Student: The target is a DUF4160 domain-containing protein from Bacteroidota, possibly just one domain of it.

Target sequence: MPKLAIYKTLVFFLYAYDLSERMHVHVSNTKSRKGKSAKIWLDTLEVFEQGSLTSKEINTEVKLLEKYGPQIAKRITEFATEGKINVLHLS

Starting nanobody, numbered sequentially: EVQLVESGGGLVQAGGSLRLSCVASGITLSDQALAWYRQPPGNERDWVATIVAEVISYADSVKGRFTVSRDNAKNTLYLQMNSLEPEDTATYYCWDWYSGIWGQGTLVTVSS

Predicted structure:
Amino acid sequence: MPKLAIYKTLVFFLYAYDLSERMHVHVSNTKSRKGKSAKIWLDTLEVFEQGSLTSKEINTEVKLLEKYGPQIAKRITEFATEGKINVLHLS
Amino acid sequence: EVQLVESGGGLVQAGGSLRLSCVASGITLSDQALAWYRQPPGNERDWVATIVAEVISYADSVKGRFTVSRDNAKNTLYLQMNSLEPEDTATYYCWDWYSGIWGQGTLVTVSS
Repeated sequence: MPKLAIYKTLVFFLYAYDLSERMHVHVSNTKSRKGKSAKIWLDTLEVFEQGSLTSKEINTEVKLLEKYGPQIAKRITEFATEGKINVLHLS
Repeated sequence: EVQLVESGGGLVQAGGSLRLSCVASGITLSDQALAWYRQPPGNERDWVATIVAEVISYADSVKGRFTVSRDNAKNTLYLQMNSLEPEDTATYYCWDWYSGIWGQGTLVTVSS
């Protein structure tokens, strides 16, 4: 599971097979070990699967994607071209 | 400074074809995640296609009819649209994920 970015306990990631779909990102909370990830379209920032994340966590994730979306997209492209990612640590 | 300029739109009969171009400056297209979107009159902007490195993906509504390609020497992204239908009528936009920049759009009108 390639990680794209980390903000506190929130991890933004993708699977290799996601590259052949409309561009989206998975988000999980490391404090919820068995929780399902959220799924968010990167173009519209529409949450199409909330998973086990709370509405407050979703709002935080969307705000982070509004601010850092371009940098996360760069990590996706680096993974697609080079097969590796330098994880973005958000603050 | 990143700029994206779309062209190639116009009026076409149903069943016809058009090729749209998106010329980039300030970036090198082969290094970017790029997309085509369209906004039908009175509707939201819809995703059409994405290219990330060598991976191309399409919306279901355009698969088999639309083809994305790029010409790295001309720094240009193309959208070949075949078998056009009236529901393809929209303003078409090129978008660069890294800069977050949209082009101005190019209008495609498909008449029956």

Tutor: Every structure and effect here comes from a computer prediction of the interface, with nothing measured.

Student: What does W97Q+Y98I do?

Tutor: Predicted affinity stays about level, so the starting sequence remains the working design. Both changes lie in the binder's CDR3 loop. Trp97 packs against the target's Met23, Leu42, Asp43 and Ala73, while the smaller Gln keeps only Met23 and Ala73. Tyr98 touches the target's Lys74 and hydrogen-bonds to Thr77, whereas Ile cannot form that bond and lies against Ala73 and Lys74. The binder's Val52 also gains contact with Met23. Losses and gains may cancel, but the pair hides what each change does alone.

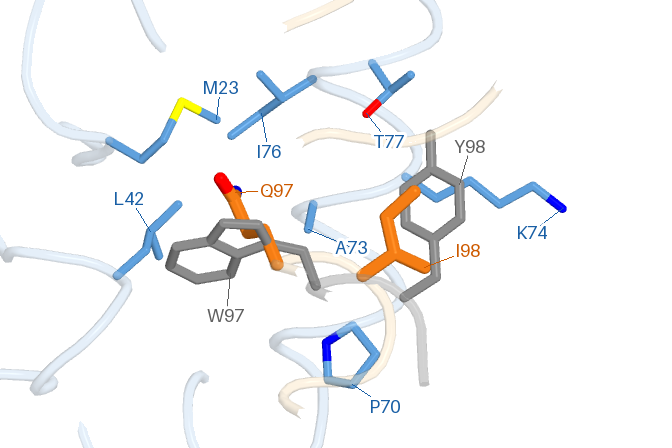
W97Q+Y98I near the target's Met23, Leu42, Ala73, Lys74 and Thr77, with old side chains gray, new ones orange and target residues blue. Throughout, dashed lines are the polar contacts of just the one model drawn; only those that persist from model to model count as bonds in the text.

Student: How about V52I?

Tutor: The predicted effect is neutral, and Val stays. This CDR2 residue rests on Thr77 in a target helix. Ile adds a carbon and keeps Val's branching next to the backbone, which may explain the tolerance. The variant's placement is uncertain, though, so its contacts are unknown.

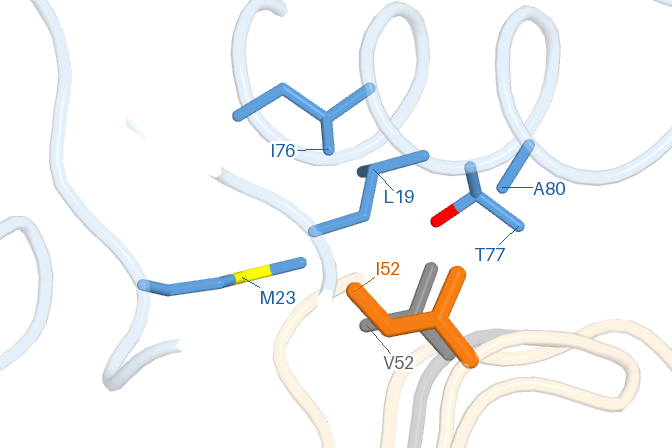
V52I with the target's Leu19, Met23, Ile76, Thr77 and Ala80.

Student: And S57L?

Tutor: It is predicted to impair binding. The binder's Ser57, in CDR2, sits against the target's Ser20 and Glu21 and hydrogen-bonds to the Glu21 backbone. Leu has no hydroxyl and brings hydrophobic bulk to a polar spot. Either could matter, but without a reliable model of the bound variant, that is inference.

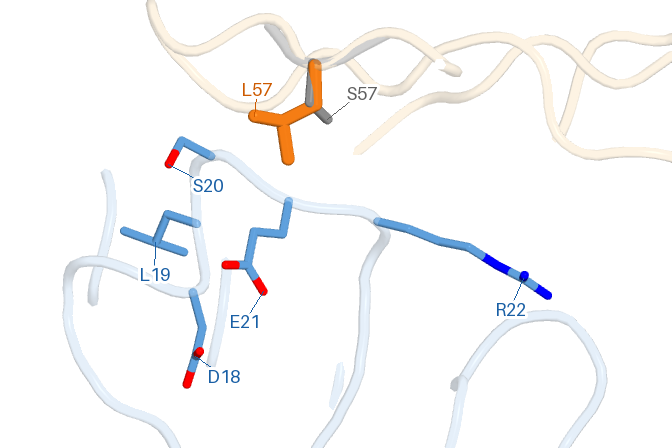
S57L laid onto the earlier design's pose, beside the target's Ser20, Glu21 and Arg22.

Student: What happens with S57R+W97Y?

Tutor: The pair comes out behind in the prediction, with no dependable bound arrangement. Arg could in principle pair with the target's Glu21, but it is far longer than the Ser that fits there. Tyr97 would bring a hydroxyl to the largely hydrophobic patch around the target's Met23 and Leu42. Either change, or both, could be responsible.

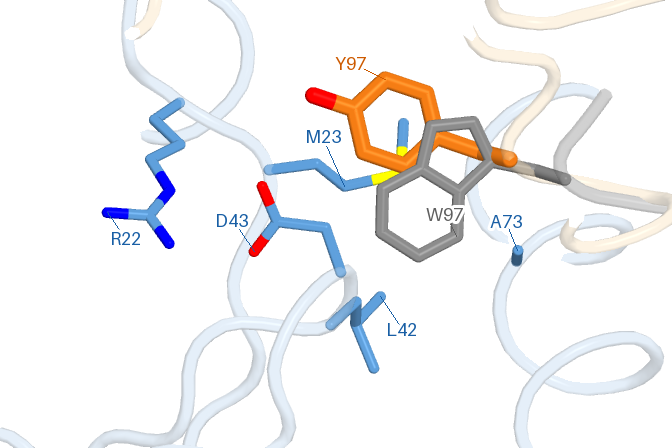
The W97Y change with the target's Arg22, Met23, Leu42, Asp43 and Ala73.

Student: What about Y98N?

Tutor: Predicted binding hardly moves, so the working design is unchanged. Asn gives up the ring's packing on the target's Lys74 and Thr77, but keeps a hydrogen bond to Thr77 and adds one to the Ala73 backbone. Elsewhere, the binder's Ser57 loses its bond to Glu21. Position 98 seems able to do without an aromatic ring.

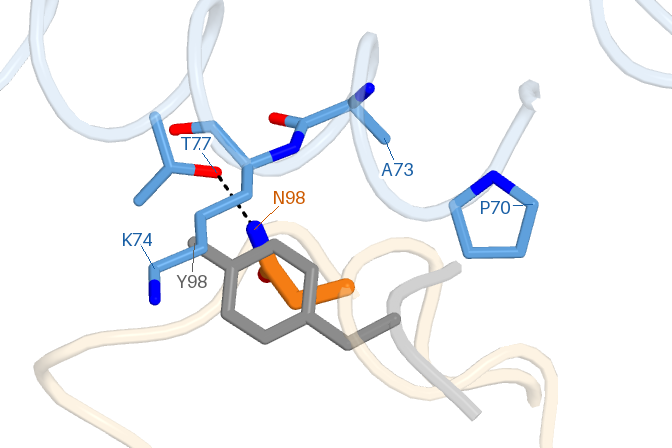
Y98N with the target's Pro70, Ala73, Lys74 and Thr77.

Student: How does V52F fare?

Tutor: Predicted affinity falls. Val's modest contact with the target's Thr77 would have to be made by a large, rigid ring, and the complex no longer has a well-defined geometry. Crowding against the helix is a plausible cause.

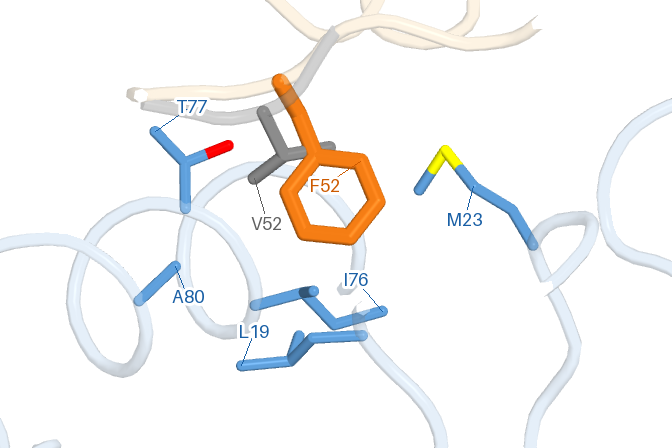
V52F with the target's Leu19, Met23, Ile76, Thr77 and Ala80.

Student: What does Y98Q give?

Tutor: This variant comes out ahead in the prediction and becomes the working design. Like Tyr, Gln98 touches the target's Lys74 and hydrogen-bonds to Thr77, but its other packing shifts from Thr77 to Ala73. Gln is one methylene longer than Asn, which may let it lie along the helix while its amide makes the bond. Asn offers hydrogen bonding without that packing, and Ile the packing without the bond.

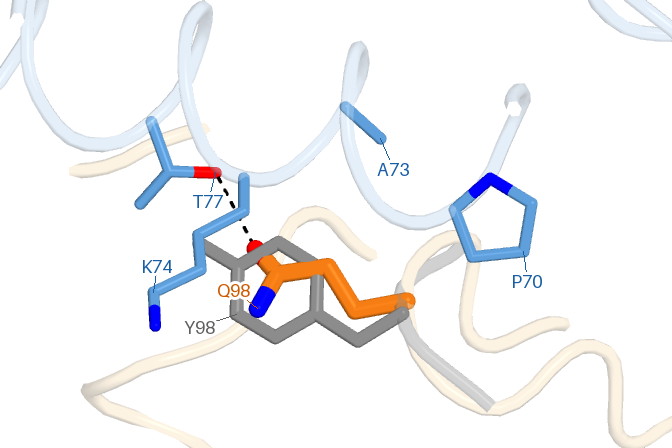
Y98Q with the target's Pro70, Ala73, Lys74 and Thr77.

Student: With Gln98 in place, what about V52D+A53M?

Tutor: The predicted effect is strongly negative, and the variant cannot be placed with confidence. In the working design, these CDR2 neighbors rest on the target's Thr77 and Ala80, respectively. Asp would press a charge against the helix, at a cost in lost hydration, and Met would need much more room than Ala. Their separate effects are unknown.

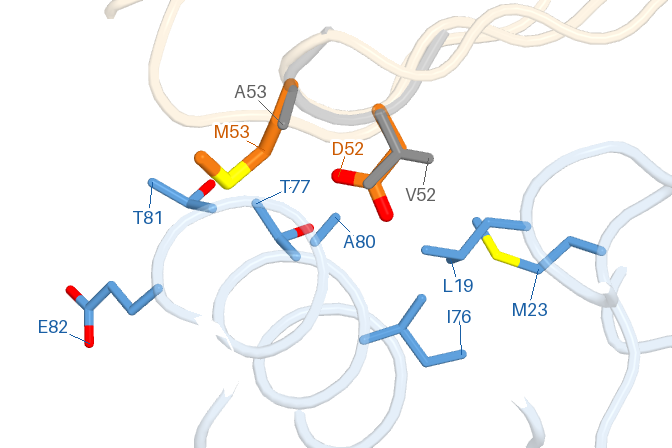
V52D+A53M laid onto the earlier design's pose, near the target's Met23, Thr77, Ala80 and Thr81.

Student: And Q32D?

Tutor: Predicted affinity drops, so Gln32 stays. This CDR1 residue only grazes the target's Thr77, and the variant has no trustworthy pose, so contacts do not explain the loss. The shorter, negatively charged side chain might disturb the binder's own loop.

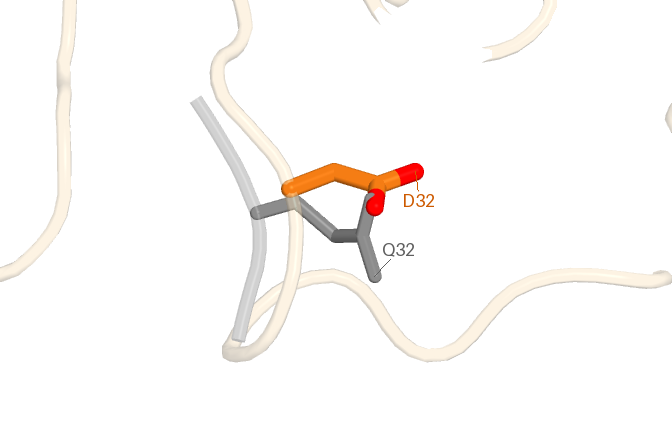
Q32D, with no target residue close enough to be drawn.

Student: What is the result for V52L?

Tutor: It is predicted to impair binding severely, and how the variant would sit is unclear. Leu is the same size as the tolerated Ile, so bulk alone is a poor explanation. Val and Ile branch at the first side-chain carbon, while Leu and Phe branch farther out. The space beside the target's Thr77, or the binder's loop itself, may prefer the early branch.

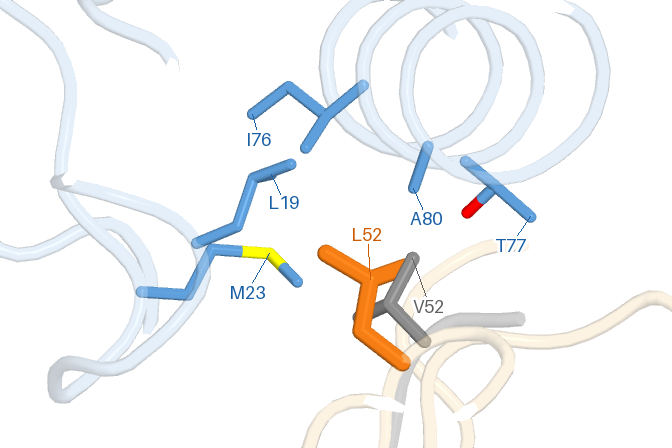
V52L with the target's Leu19, Met23, Ile76, Thr77 and Ala80.

Student: How about V55I?

Tutor: The prediction shows no real difference, and the change is not kept. In this working design, CDR2's Val55 touches the target's Leu19, and Ile reaches Ser20 as well. Both provide a hydrophobic partner for Leu19, and the extra reach appears to add little.

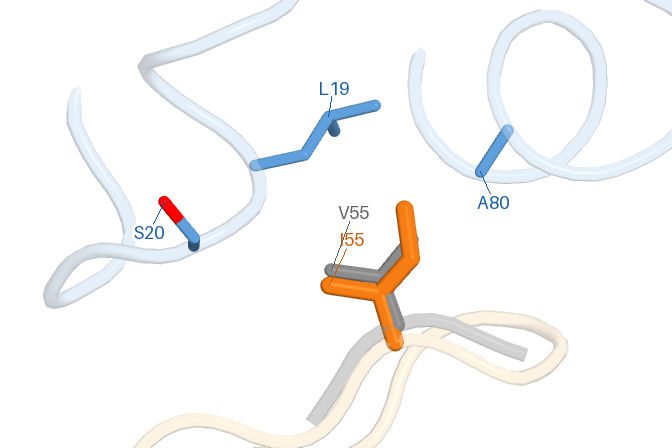
V55I with the target's Leu19, Ser20 and Ala80.

Student: What does W97F do?

Tutor: Predicted affinity rises, and Phe97 joins Gln98 in the working design. Phe keeps Trp's packing on the target's Met23, Leu42 and Asp43 and gives up Ala73. Meanwhile, the binder's Ala33 and Val52 both come into contact with Met23. The smaller ring may cover the hydrophobic patch while letting its neighbors close in around that methionine.

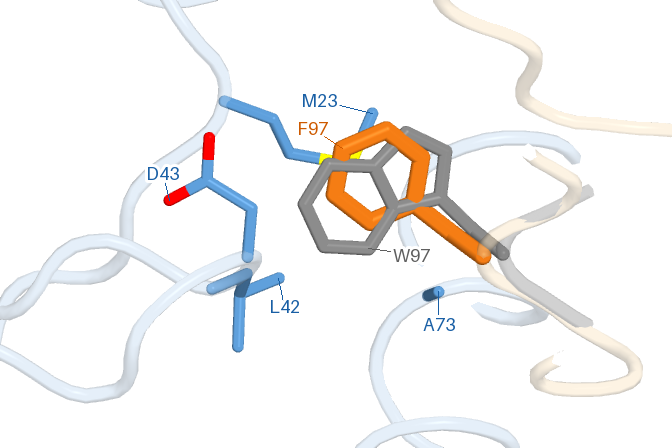
W97F with the target's Met23, Leu42, Asp43 and Ala73.

Student: And V55I on this background?

Tutor: Again the predicted effect is neutral, so Val55 remains. Here Val already touches the target's Leu19 and Ser20, and Ile does the same. The added carbon finds no new partner.

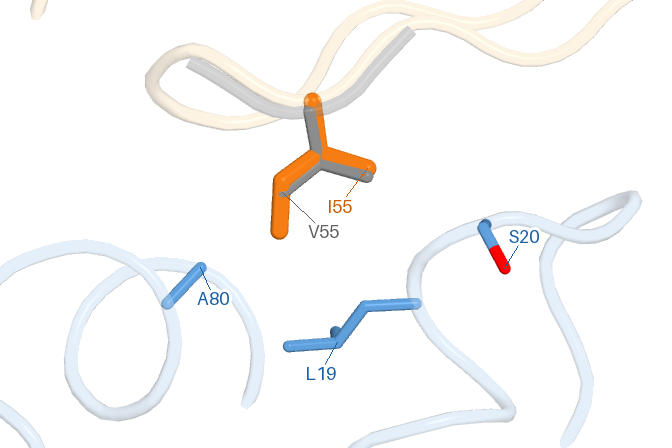
V55I beside the target's Leu19, Ser20 and Ala80.

Student: What happens with F97M?

Tutor: Met comes out behind Phe in the prediction. It keeps the target's Met23 but trades Leu42 and Asp43 for Ala73 and Ile76. The rest of the binder shifts too: Trp47 gains Glu21, Thr50 gains Met23, and Val52 moves from Thr77 to Ala80, while Ala33 loses Met23 and Gln98 loses Lys74. A flexible chain seems to hold this arrangement less well than a flat ring, though both are hydrophobic.

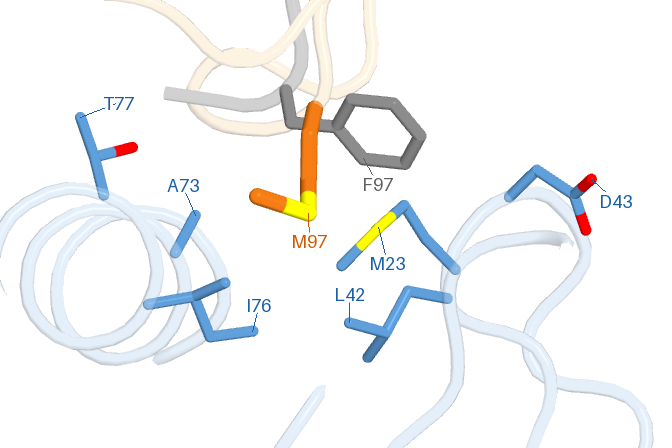
F97M with the target's Met23, Leu42, Asp43, Ala73 and Ile76.

Student: How does S57E fare?

Tutor: Predicted affinity falls sharply, and no clear binding geometry emerges. Ser57 lies against the target's Ser20 and Glu21, so Glu would bring like charges together, and its carboxylate cannot donate a hydrogen bond. Every variant with a larger residue here does worse, suggesting limited room, with repulsion perhaps adding to this loss.

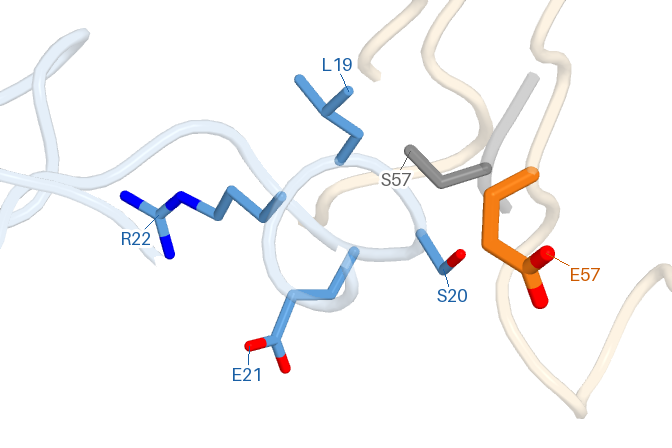
S57E with the target's Leu19, Ser20, Glu21 and Arg22.

Student: What about Q32H+G100F?

Tutor: Together they are predicted to improve binding, and both enter the working design. His32 in CDR1 only brushes the target's Thr77, as Gln did. In CDR3, Gly100 has no consistent target contact, whereas Phe lies on Gly69 and Pro70. Glycine leaves a helix surface open, and proline makes a good partner for an aromatic ring. That contact is a plausible source of the gain, but neither change is tested alone, so His32 may contribute.

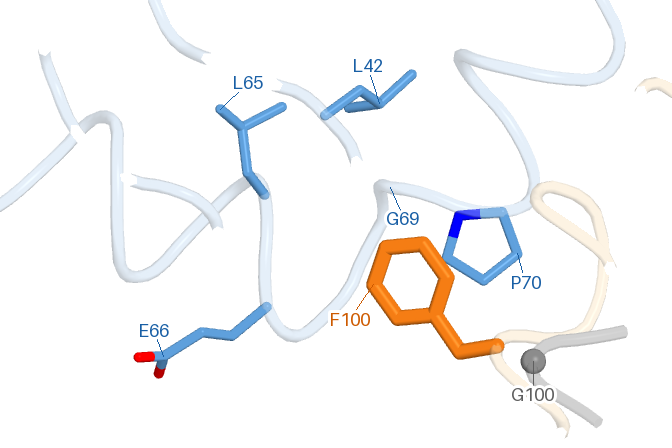
The G100F change with the target's Leu42, Leu65, Glu66, Gly69 and Pro70.

Student: And D31T?

Tutor: Predicted binding is essentially unchanged, and Asp31 stays. This CDR1 residue makes only glancing contact with the target's Thr77, before and after. Its negative charge appears to matter little.

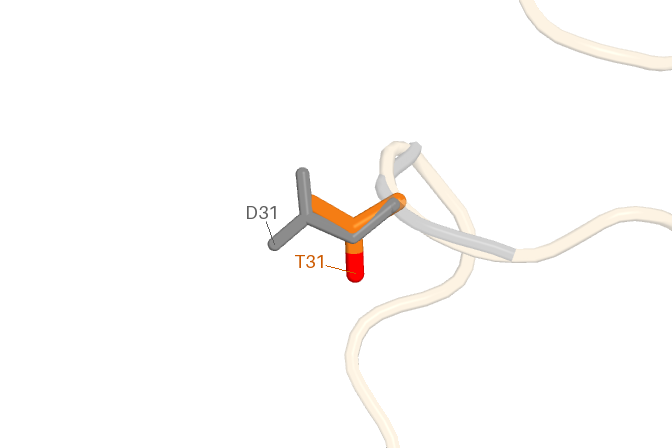
D31T, with no target residue near enough to be drawn.

Student: What does D31S do?

Tutor: It comes out level in the prediction and is not kept. The smaller Ser also just skims the target's Thr77, consistent with position 31 lying at the edge of the interface.

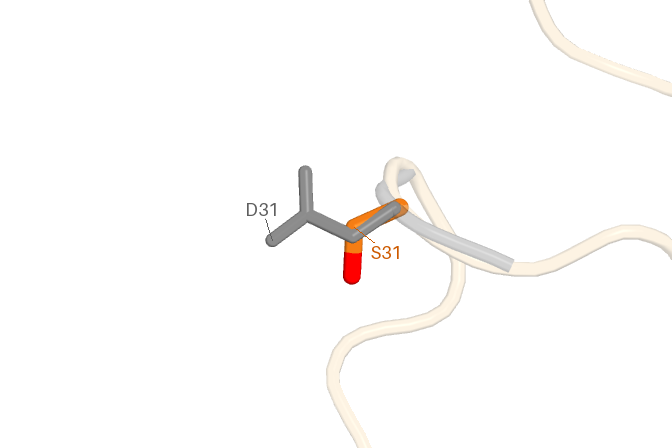
D31S, without any target residue close enough to show.

Student: Which design is best overall?

Tutor: The one carrying Q32H+W97F+Y98Q+G100F. Its predicted binding is far better than the starting nanobody's, and its interface is modelled with confidence.

Final sequence: EVQLVESGGGLVQAGGSLRLSCVASGITLSDHALAWYRQPPGNERDWVATIVAEVISYADSVKGRFTVSRDNAKNTLYLQMNSLEPEDTATYYCWDFQSFIWGQGTLVTVSS

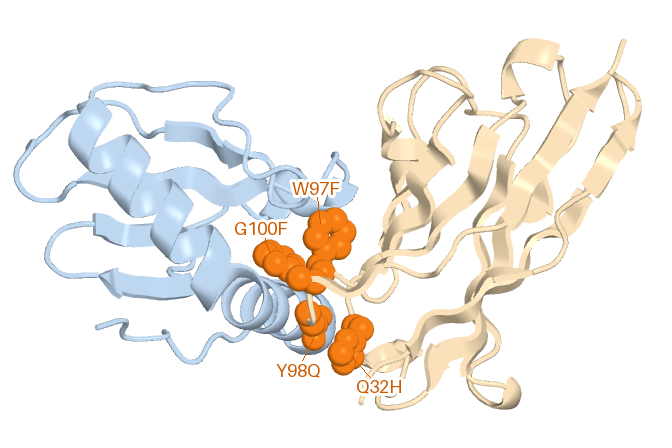
The whole final complex, with the target pale blue, the binder pale orange and side chains that differ from the start as orange spheres.

Student: What does this target want from a binder?

Tutor: The predictions favor hydrophobic packing around the target's Met23, with close contact along the helix from Gly69 to Ala80. In CDR3, that means Phe97 on Met23, Leu42 and Asp43, in preference to Trp or Met, and Gln98 lying on Ala73 and Lys74 while hydrogen-bonding to Thr77. Phe100 covers Gly69 and Pro70, though its predicted benefit is seen only alongside His32.

In CDR2, they favor Val or Ile at 52, next to Met23 and Thr77, and at 55, on Leu19 and Ser20. Small residues remain at 53, where Ala meets Ala80, and at 57, where Ser meets Ser20 and Glu21.

Other binder contacts are never varied, so their importance is untested. Ala33 touches Met23 and bonds to Thr77 through its backbone. In the framework, Tyr37 hydrogen-bonds to Asp43 and Trp47 packs on Arg22.

The predictions argue against Leu or Phe at 52, the Asp52 and Met53 pair, Asp at 32, and larger side chains at 57, especially an acidic one facing the target's Glu21.